Changing a nanobody against a Pseudomonas TetR family protein

The target is a TetR family transcriptional regulator C-terminal domain-containing protein from the Pseudomonas syringae group.

Target sequence, possibly a single domain: MPAVLEHRDKKIAGRLQGADQVASLQGFQSFLKQVMSFSIEDAAVSQALMIINTESLSVTHPAHRWFSERFAIVHGHLQAHLKLLVEAGEIRADIDARQISLEIAAMMDGMQIQWLRSPGDVQIEEGFARFLERLARDLAAR

Starting nanobody, numbered sequentially along the chain: DVQLQASGGGSVQAGGSLRLSCVASQNISRFLAVGWYRQVPGSQRERVALIYRGRPYYAGSVEGRFTISRDNAKNSIYLQMNNLKPEDSAVYYCRALFADDYWGQGTQVTVSS

Folding the sequences together gives this model.
Amino acid sequence: MPAVLEHRDKKIAGRLQGADQVASLQGFQSFLKQVMSFSIEDAAVSQALMIINTESLSVTHPAHRWFSERFAIVHGHLQAHLKLLVEAGEIRADIDARQISLEIAAMMDGMQIQWLRSPGDVQIEEGFARFLERLARDLAAR
Amino acid sequence: DVQLQASGGGSVQAGGSLRLSCVASQNISRFLAVGWYRQVPGSQRERVALIYRGRPYYAGSVEGRFTISRDNAKNSIYLQMNNLKPEDSAVYYCRALFADDYWGQGTQVTVSS
């Protein structure tokens, strides 16, 4: 299972590298929307990810280290994106990049769980885009 | 935790070339962005070149003259600087960006007219 999830993560990263987006607030939103879109392409893989992620919270679970390292990378990349946005003057300098990164990751995981429980009722891509718009307004420079 | 050592600066005539090197103490493949910045006294550091999500980006003032590259096997970041101009004179700093922001200690580039 970790090898399948690692392959999926690399495939998603490859497709995102093909997206020609400069570090801008709109580009960051587009990047995150693409991650969500790729994550929900295969509901069975998304469900397996959520189940193993939760089970591997136990330090004795064979996937515990893999998920811990995966989230460290995810949070590190999100923080790096936010720092580049501050540098470009796209968002306020007084933001808490660590906290915002946690919020983004939590929303992505939480929305996938809600969608997996009720796929016909949850408009996951639209809902996530609206979340990102609210976040962007909160972070905007000025 | 991550140490960056920049080198390759020096004095050169206008029109000349220099190649800057930056060696990291750890694997650089995981960083979202690696790059080069420069600073003259009394000014803010400005971005010169950045590899961001695997693609190079350049400041307009250096476009076509500078080339950034990386060698993950050697944990190194390079800046080839051609057709140097006096306005390129600055301290050049390498950067590696992930959760934390790591900077080299700088290498002086001086271009005489």

Every structure and binding outcome here is a computer prediction rather than a measurement.

We begin with R53S and L97R in the binder. Arg53, in CDR2, hydrogen bonds to the backbone of target Leu16 and rests on target Phe31, while Leu97, in CDR3, covers target Ala80, Lys83 and Leu84. The pair is predicted to be very damaging, and the binder cannot be placed reliably. Putting a charge on that largely nonpolar patch may be one cause. The starting design remains our template.

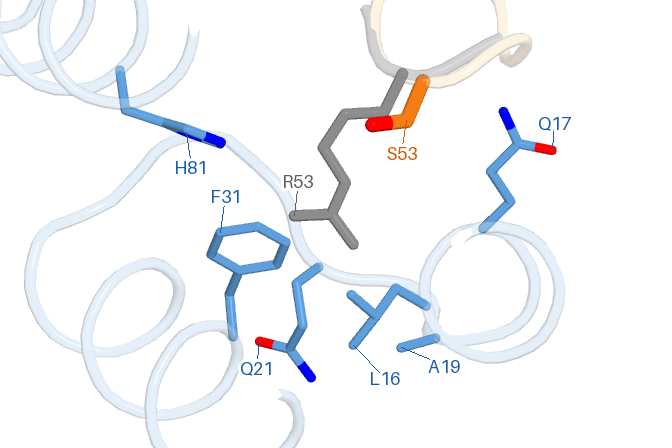
R53S, laid onto the template's pose near target Leu16 and Phe31, with the old side chain gray, the new one orange and target residues blue. The close-ups each come from a single predicted structure, whose polar contacts are dashed; the text goes by what most predictions agree on, which may be fewer bonds.

Next come R95F and F98L. Binder Arg95 forms a salt bridge with target Glu87, and Phe98 lies along target Ile73, Gly76 and His77. The modelled interaction gets much weaker, leaving no trustworthy contacts to read. Phenylalanine cannot replace a charge pair, which plausibly contributes.

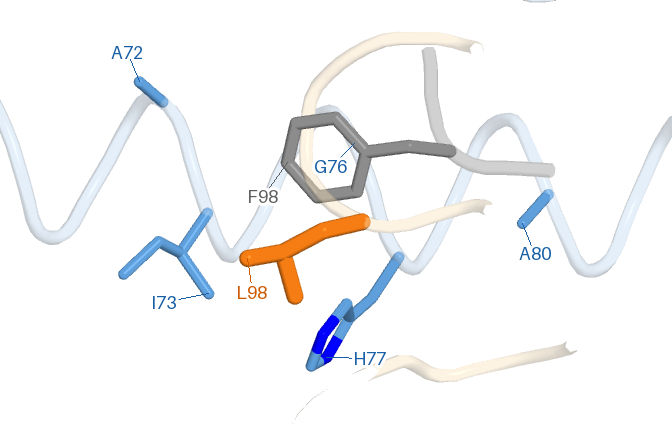
F98L beside target Ile73, Gly76 and His77.

Now consider L50Q with L97F. Binder Leu50 only grazes target Leu84, part of the patch beneath binder Leu97. This variant is predicted to be severely damaging, with no convincing bound arrangement. Perhaps the ring fits poorly against the helix, or glutamine is too polar for its neighbor.

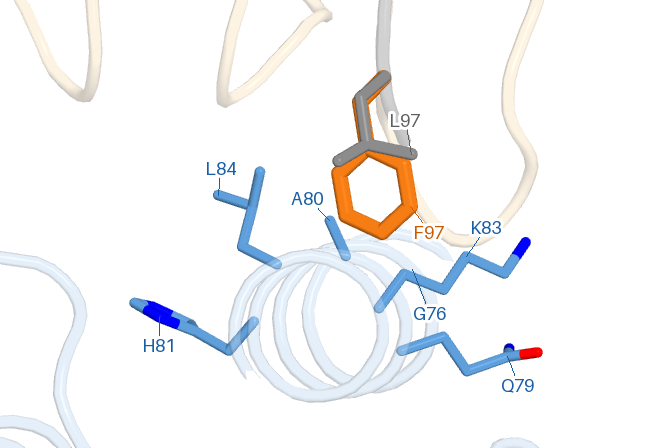
L97F, laid onto the template's pose, with target Ala80, Lys83 and Leu84.

A33R and R55Y alter two light contacts, binder Ala33 with target Leu84 and binder Arg55 with target Asp20. The result is a far weaker modelled interaction and an uncertain placement. Such slight contacts explain little, although arginine may lack room where alanine sits.

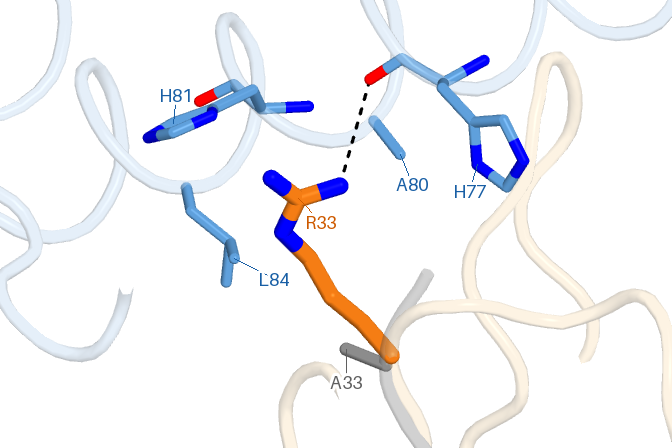
A33R near target Ala80, His81 and Leu84.

Take L32A with R55G. Binder Leu32, in CDR1, leans on target Ala80 and His81, and Arg55 again just brushes target Asp20. The combination is predicted to be advantageous and becomes the template. Ala32 settles against target His77, Gly55 has no lasting contact, and binder Leu50 now sits against target Leu84, though the backbone of binder Arg30 loses its hydrogen bond to target His77. Removing the leucine may let the binder seat better, but either change could be responsible.

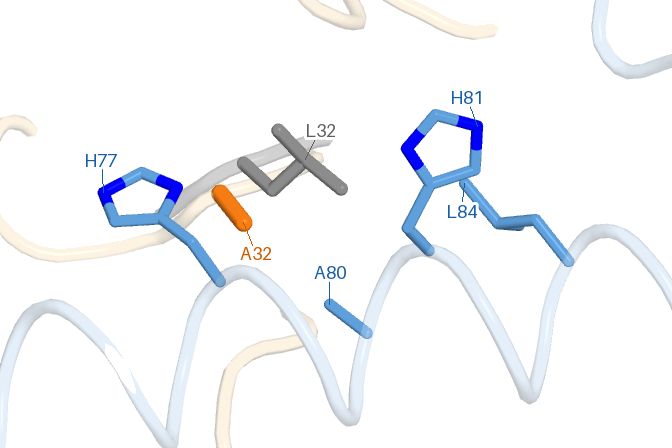
L32A among target His77, Ala80 and His81.

On this template we try F31N and Y52M. The binder's own Phe31 has no persistent partner, whereas Tyr52 hydrogen bonds to target His81 and touches both it and Leu84. Here the modelled interaction gets weaker. Asn31 meets target Ile73 and hydrogen bonds to His77, and Met52 contacts target Val22, His81 and Leu84. Losses may outweigh those gains: the hydrogen bond to His81 goes, as do binder Tyr37's bond to target Glu87 and binder Ala32's contact with His77.

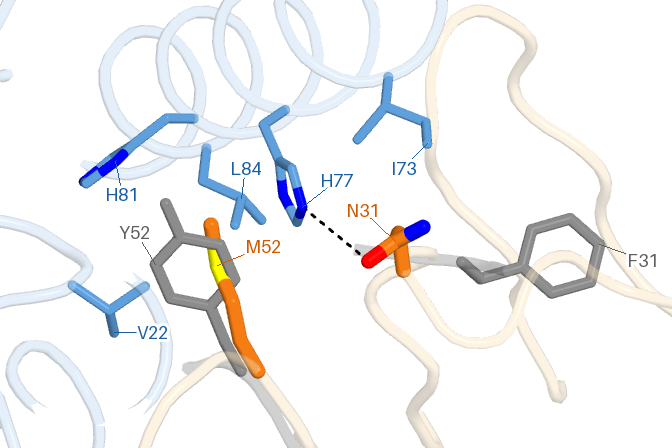
Y52M and F31N with target Val22, Ile73, His77 and His81.

The next variant carries L97W and A99L. Binder Leu97 rests on target Ala80 and Leu84, and the backbone of binder Ala99 hydrogen bonds to target Lys83. These changes are predicted to be highly damaging. No dependable complex emerges, possibly because two larger side chains crowd CDR3 off the helix.

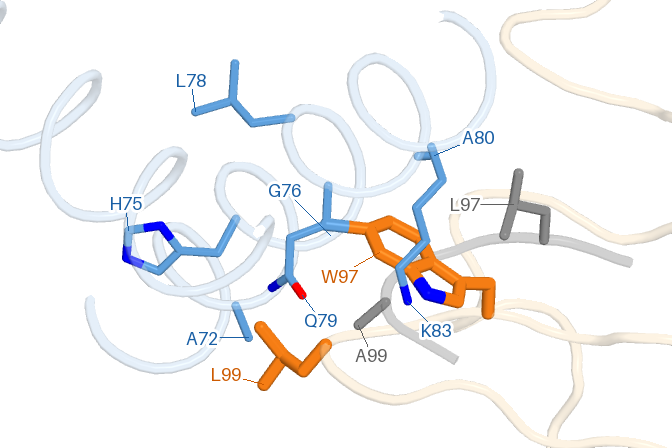
L97W and A99L near target Gly76, Ala80 and Lys83.

Staying in that loop, we have F98D and A99F. Binder Phe98 spans target Ala72, Ile73, Gly76 and His77, next to Ala99's backbone bond with target Lys83. The modelled interaction weakens sharply, and the binder's position is unresolved. A partly buried carboxylate could be costly, as could the added bulk next door.

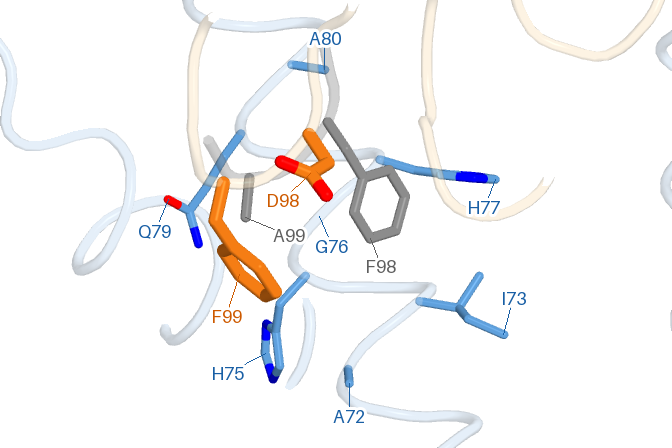
F98D and A99F along target Ala72, Ile73, Gly76 and His77.

What about L50Y and D100G? Binder Leu50 sits on target Leu84, and Asp100 scarcely reaches target Lys83. This pair is predicted to be damaging. Tyr50 keeps the Leu84 contact, Gly100 has no stable partner, and binder Leu97 picks up target Lys83, so the contacts do not explain the decline.

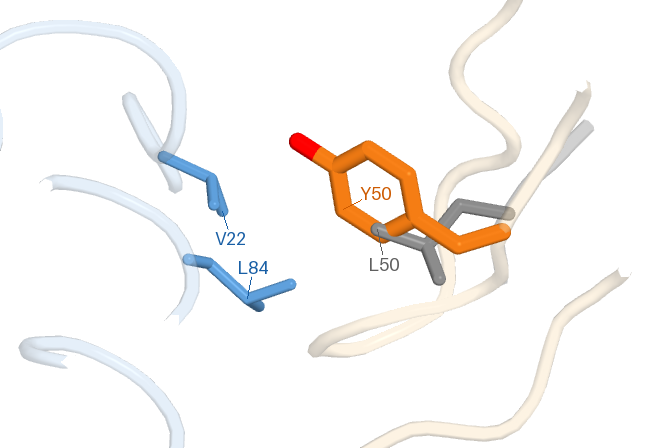
L50Y beside target Val22 and Leu84.

We turn to A32L and R53Y. Binder Ala32 touches target His77, and Arg53 lies against target Phe31. The modelled interaction becomes far weaker. Yet Leu32 contacts target His77, Ala80 and His81, Tyr53 meets target Phe31 and His81, and both Tyr53 and the backbone of binder Arg30 hydrogen bond to His77. The two new side chains may be competing for space around the same histidines.

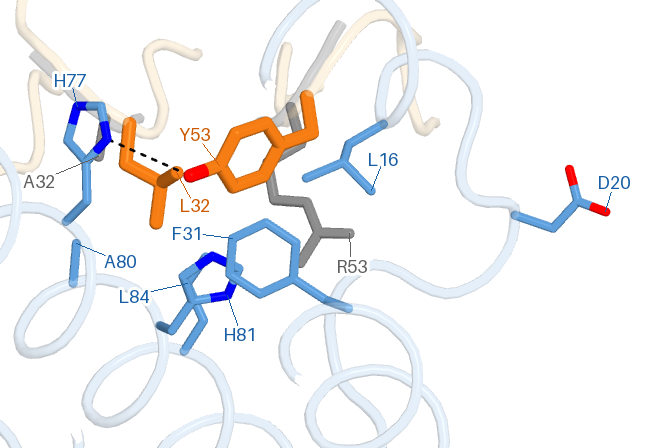
R53Y and A32L with target Phe31, His77, Ala80 and His81.

Now A33R and F98L appear together. Binder Ala33 lightly touches target Leu84, while Phe98 covers the helix around target Ile73 and Gly76. The variant is predicted to be very damaging and gives no reliable geometry. Arginine may again be too large, but neither change is tested alone.

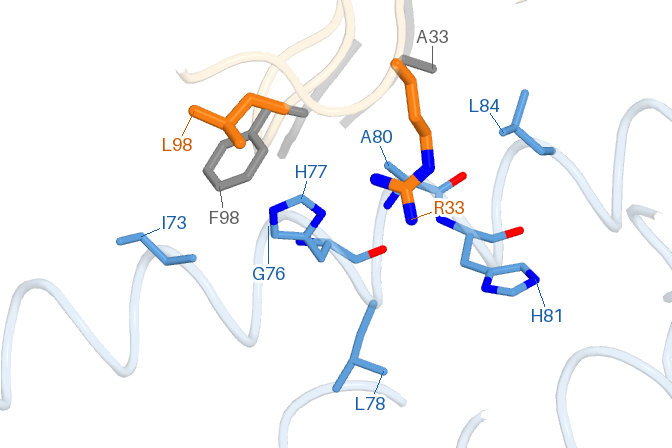
F98L and A33R, laid onto the template's pose, with target Ile73, His77 and Leu84.

A32I and D100I replace binder Ala32, on target His77, and Asp100, at the edge of target Lys83. We get a much weaker modelled interaction. Ile32 contacts target Ala80 and His81, while Ile100 remains marginal. Since isoleucine lands where leucine did, I suspect branched, greasy side chains suit binder position 32 poorly.

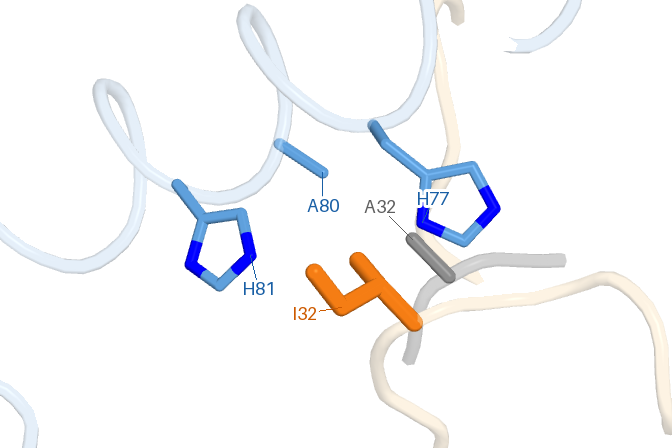
A32I near target His77, Ala80 and His81.

Then we have A32H and Y52V. Binder Ala32 rests on target His77, and Tyr52 contacts target Leu84 and hydrogen bonds to His81. The modelled interaction gets stronger, and both changes join Gly55 in the template. His32 lies against target His77, Ala80 and His81, hydrogen bonding to both histidines, while Val52 touches target Val22. A polar ring may suit this spot because it offers bonds that leucine cannot, and the smaller valine may make room for it.

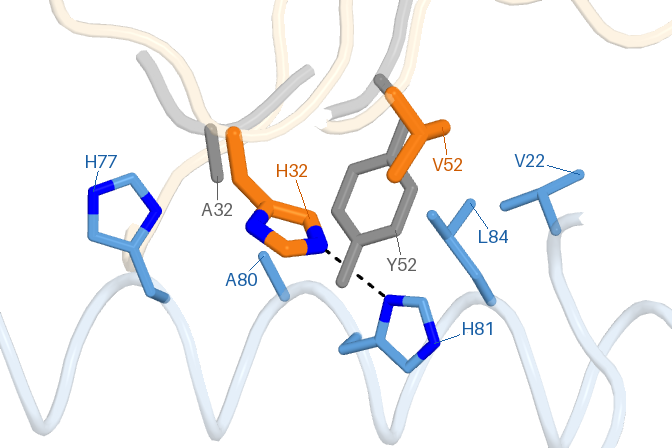
A32H and Y52V with target Val22, His77 and His81.

From here we try A33D and R53K. Binder Ala33 still skims target Leu84, and Arg53 leans on target Phe31. The changes are predicted to be severely damaging, with no credible placement. Lysine preserves the positive charge, so aspartate near a nonpolar residue is a tempting suspect, though the two effects cannot be separated.

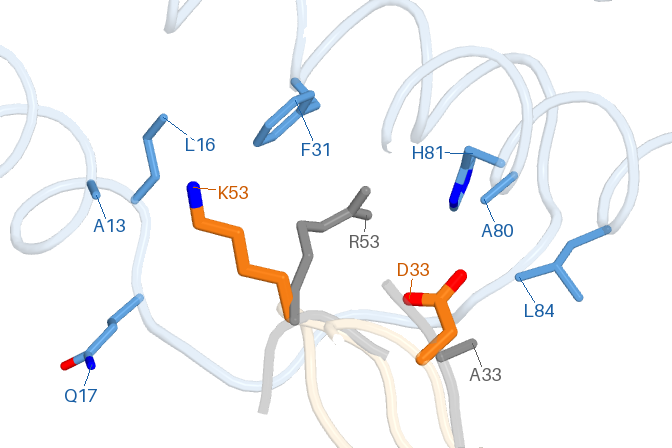
R53K and A33D, laid onto the template's pose, with target Leu16, Phe31 and Leu84.

Another variant pairs R53Y with F98G. Binder Arg53 contacts target Phe31, and Phe98 covers target Ile73, Gly76 and His77. Together they are predicted to be advantageous, and both enter the template. Tyr53 nestles among target Ala13, Leu16, Phe31 and His77, its backbone hydrogen bonding to target Gln21 and His81. Gly98 merely grazes target Lys83. Binder His32 trades target Ala80 and His81 for Gly76, binder Tyr37 presses against target Glu87, and binder Arg47 gains a bond to the backbone of target Val22.

Remember that R53Y fares badly alongside binder Leu32, Tyr52 and Phe98. Its value seems to depend on its surroundings, and removing the phenylalanine may let His32 move aside for the tyrosine.

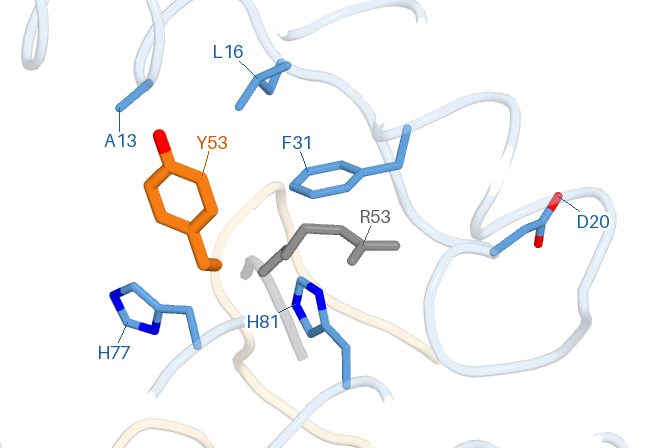
R53Y among target Ala13, Leu16, Phe31 and His77.

Consider H32S with L97D. Binder His32 touches target Gly76 and hydrogen bonds to His77, while Leu97 covers target Ala80 and Leu84. The modelled interaction gets far weaker, and the binder shifts. Ser32 touches His77 and bonds to the backbone of Gly76, but Asp97 retains only Ala80. Binder Arg47 leaves target Val22 and Leu84 for Ala23 and a salt bridge with Asp20. Placing a charge on the nonpolar patch probably contributes.

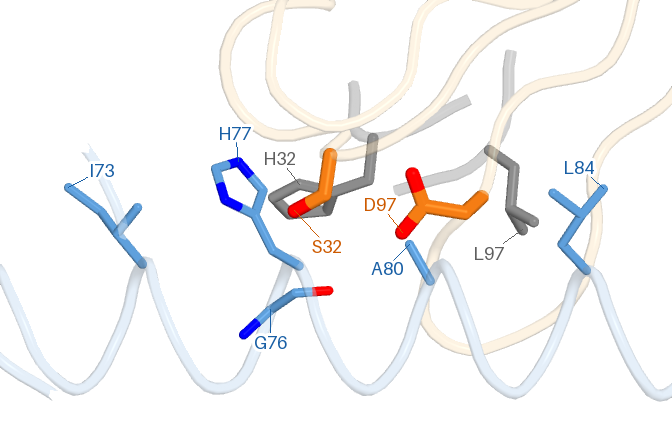
H32S and L97D with target Gly76, His77, Ala80 and Leu84.

In CDR2 we try V52S and G54F. Binder Val52 rests on target Val22, and Gly54 shares a backbone-to-backbone hydrogen bond with target Gly18. This is predicted to be highly damaging. The binder moves, Ser52 hardly reaches Val22, and Phe54 meets target Phe31 and His81 without the Gly18 bond. A new salt bridge from binder Asp101 to target Lys83 does not compensate. Glycine may be what lets this loop approach so closely.

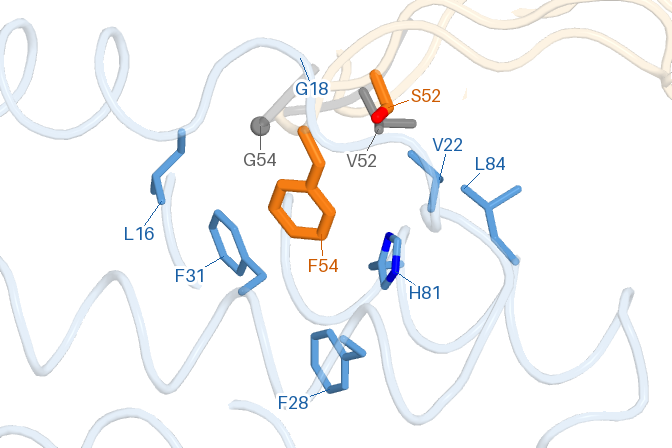
G54F and V52S near target Gly18, Val22, Phe31 and His81.

L50S and L97V change two binder leucines that both contact target Leu84, with Leu97 also on target Ala80. The modelled interaction is much weaker, and no bound position can be trusted. Shortening both side chains probably leaves that patch poorly covered.

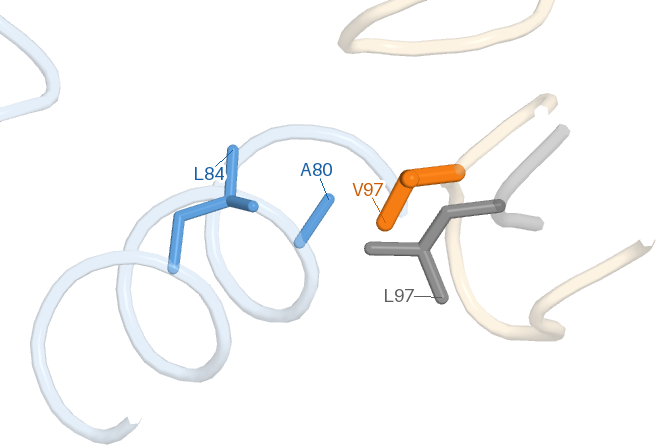
L97V beside target Ala80 and Leu84.

The best design overall is therefore the template carrying L32H, Y52V, R53Y, R55G and F98G. Its interface is confidently predicted, and its modelled interaction is far stronger than that of the starting nanobody.

Final sequence: DVQLQASGGGSVQAGGSLRLSCVASQNISRFHAVGWYRQVPGSQRERVALIVYGGPYYAGSVEGRFTISRDNAKNSIYLQMNNLKPEDSAVYYCRALGADDYWGQGTQVTVSS

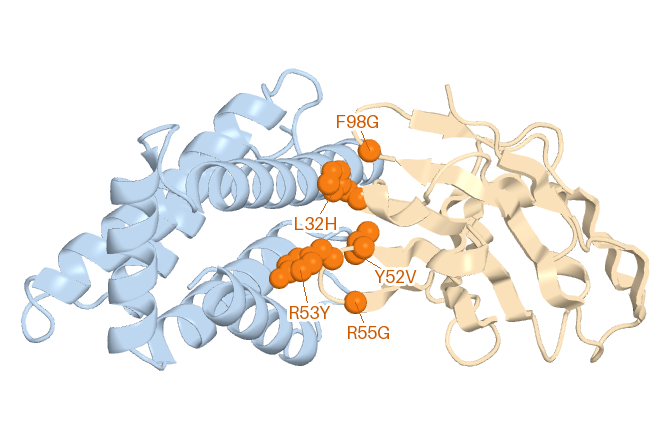
The whole final complex, with the target pale blue, the binder pale orange and side chains that differ from the start as orange spheres.

So what does this target want from a binder? Every variant changes two residues, so lessons about single positions remain inferences. The predictions favor a polar ring at binder position 32, with histidine hydrogen bonding to target His77. Alongside it they favor a compact, nonpolar Val52 on target Val22, an aromatic Tyr53 reaching target Ala13, Leu16 and Phe31, and Gly54 bonding to the backbone of target Gly18. In this combination, binder positions 55 and 98 can do without side chains.

They also favor keeping binder Leu50 and Leu97 over target Leu84, and a small residue at binder position 33. Target Glu87 stays held by salt bridges from binder Arg47 and Arg95 and a hydrogen bond from Tyr37, so the framework shares the interface with the loops. On the binder, the predictions argue against leucine or isoleucine at 32, charge at 33, bulk at 54 or 99, and charged, aromatic or shorter replacements for Leu97.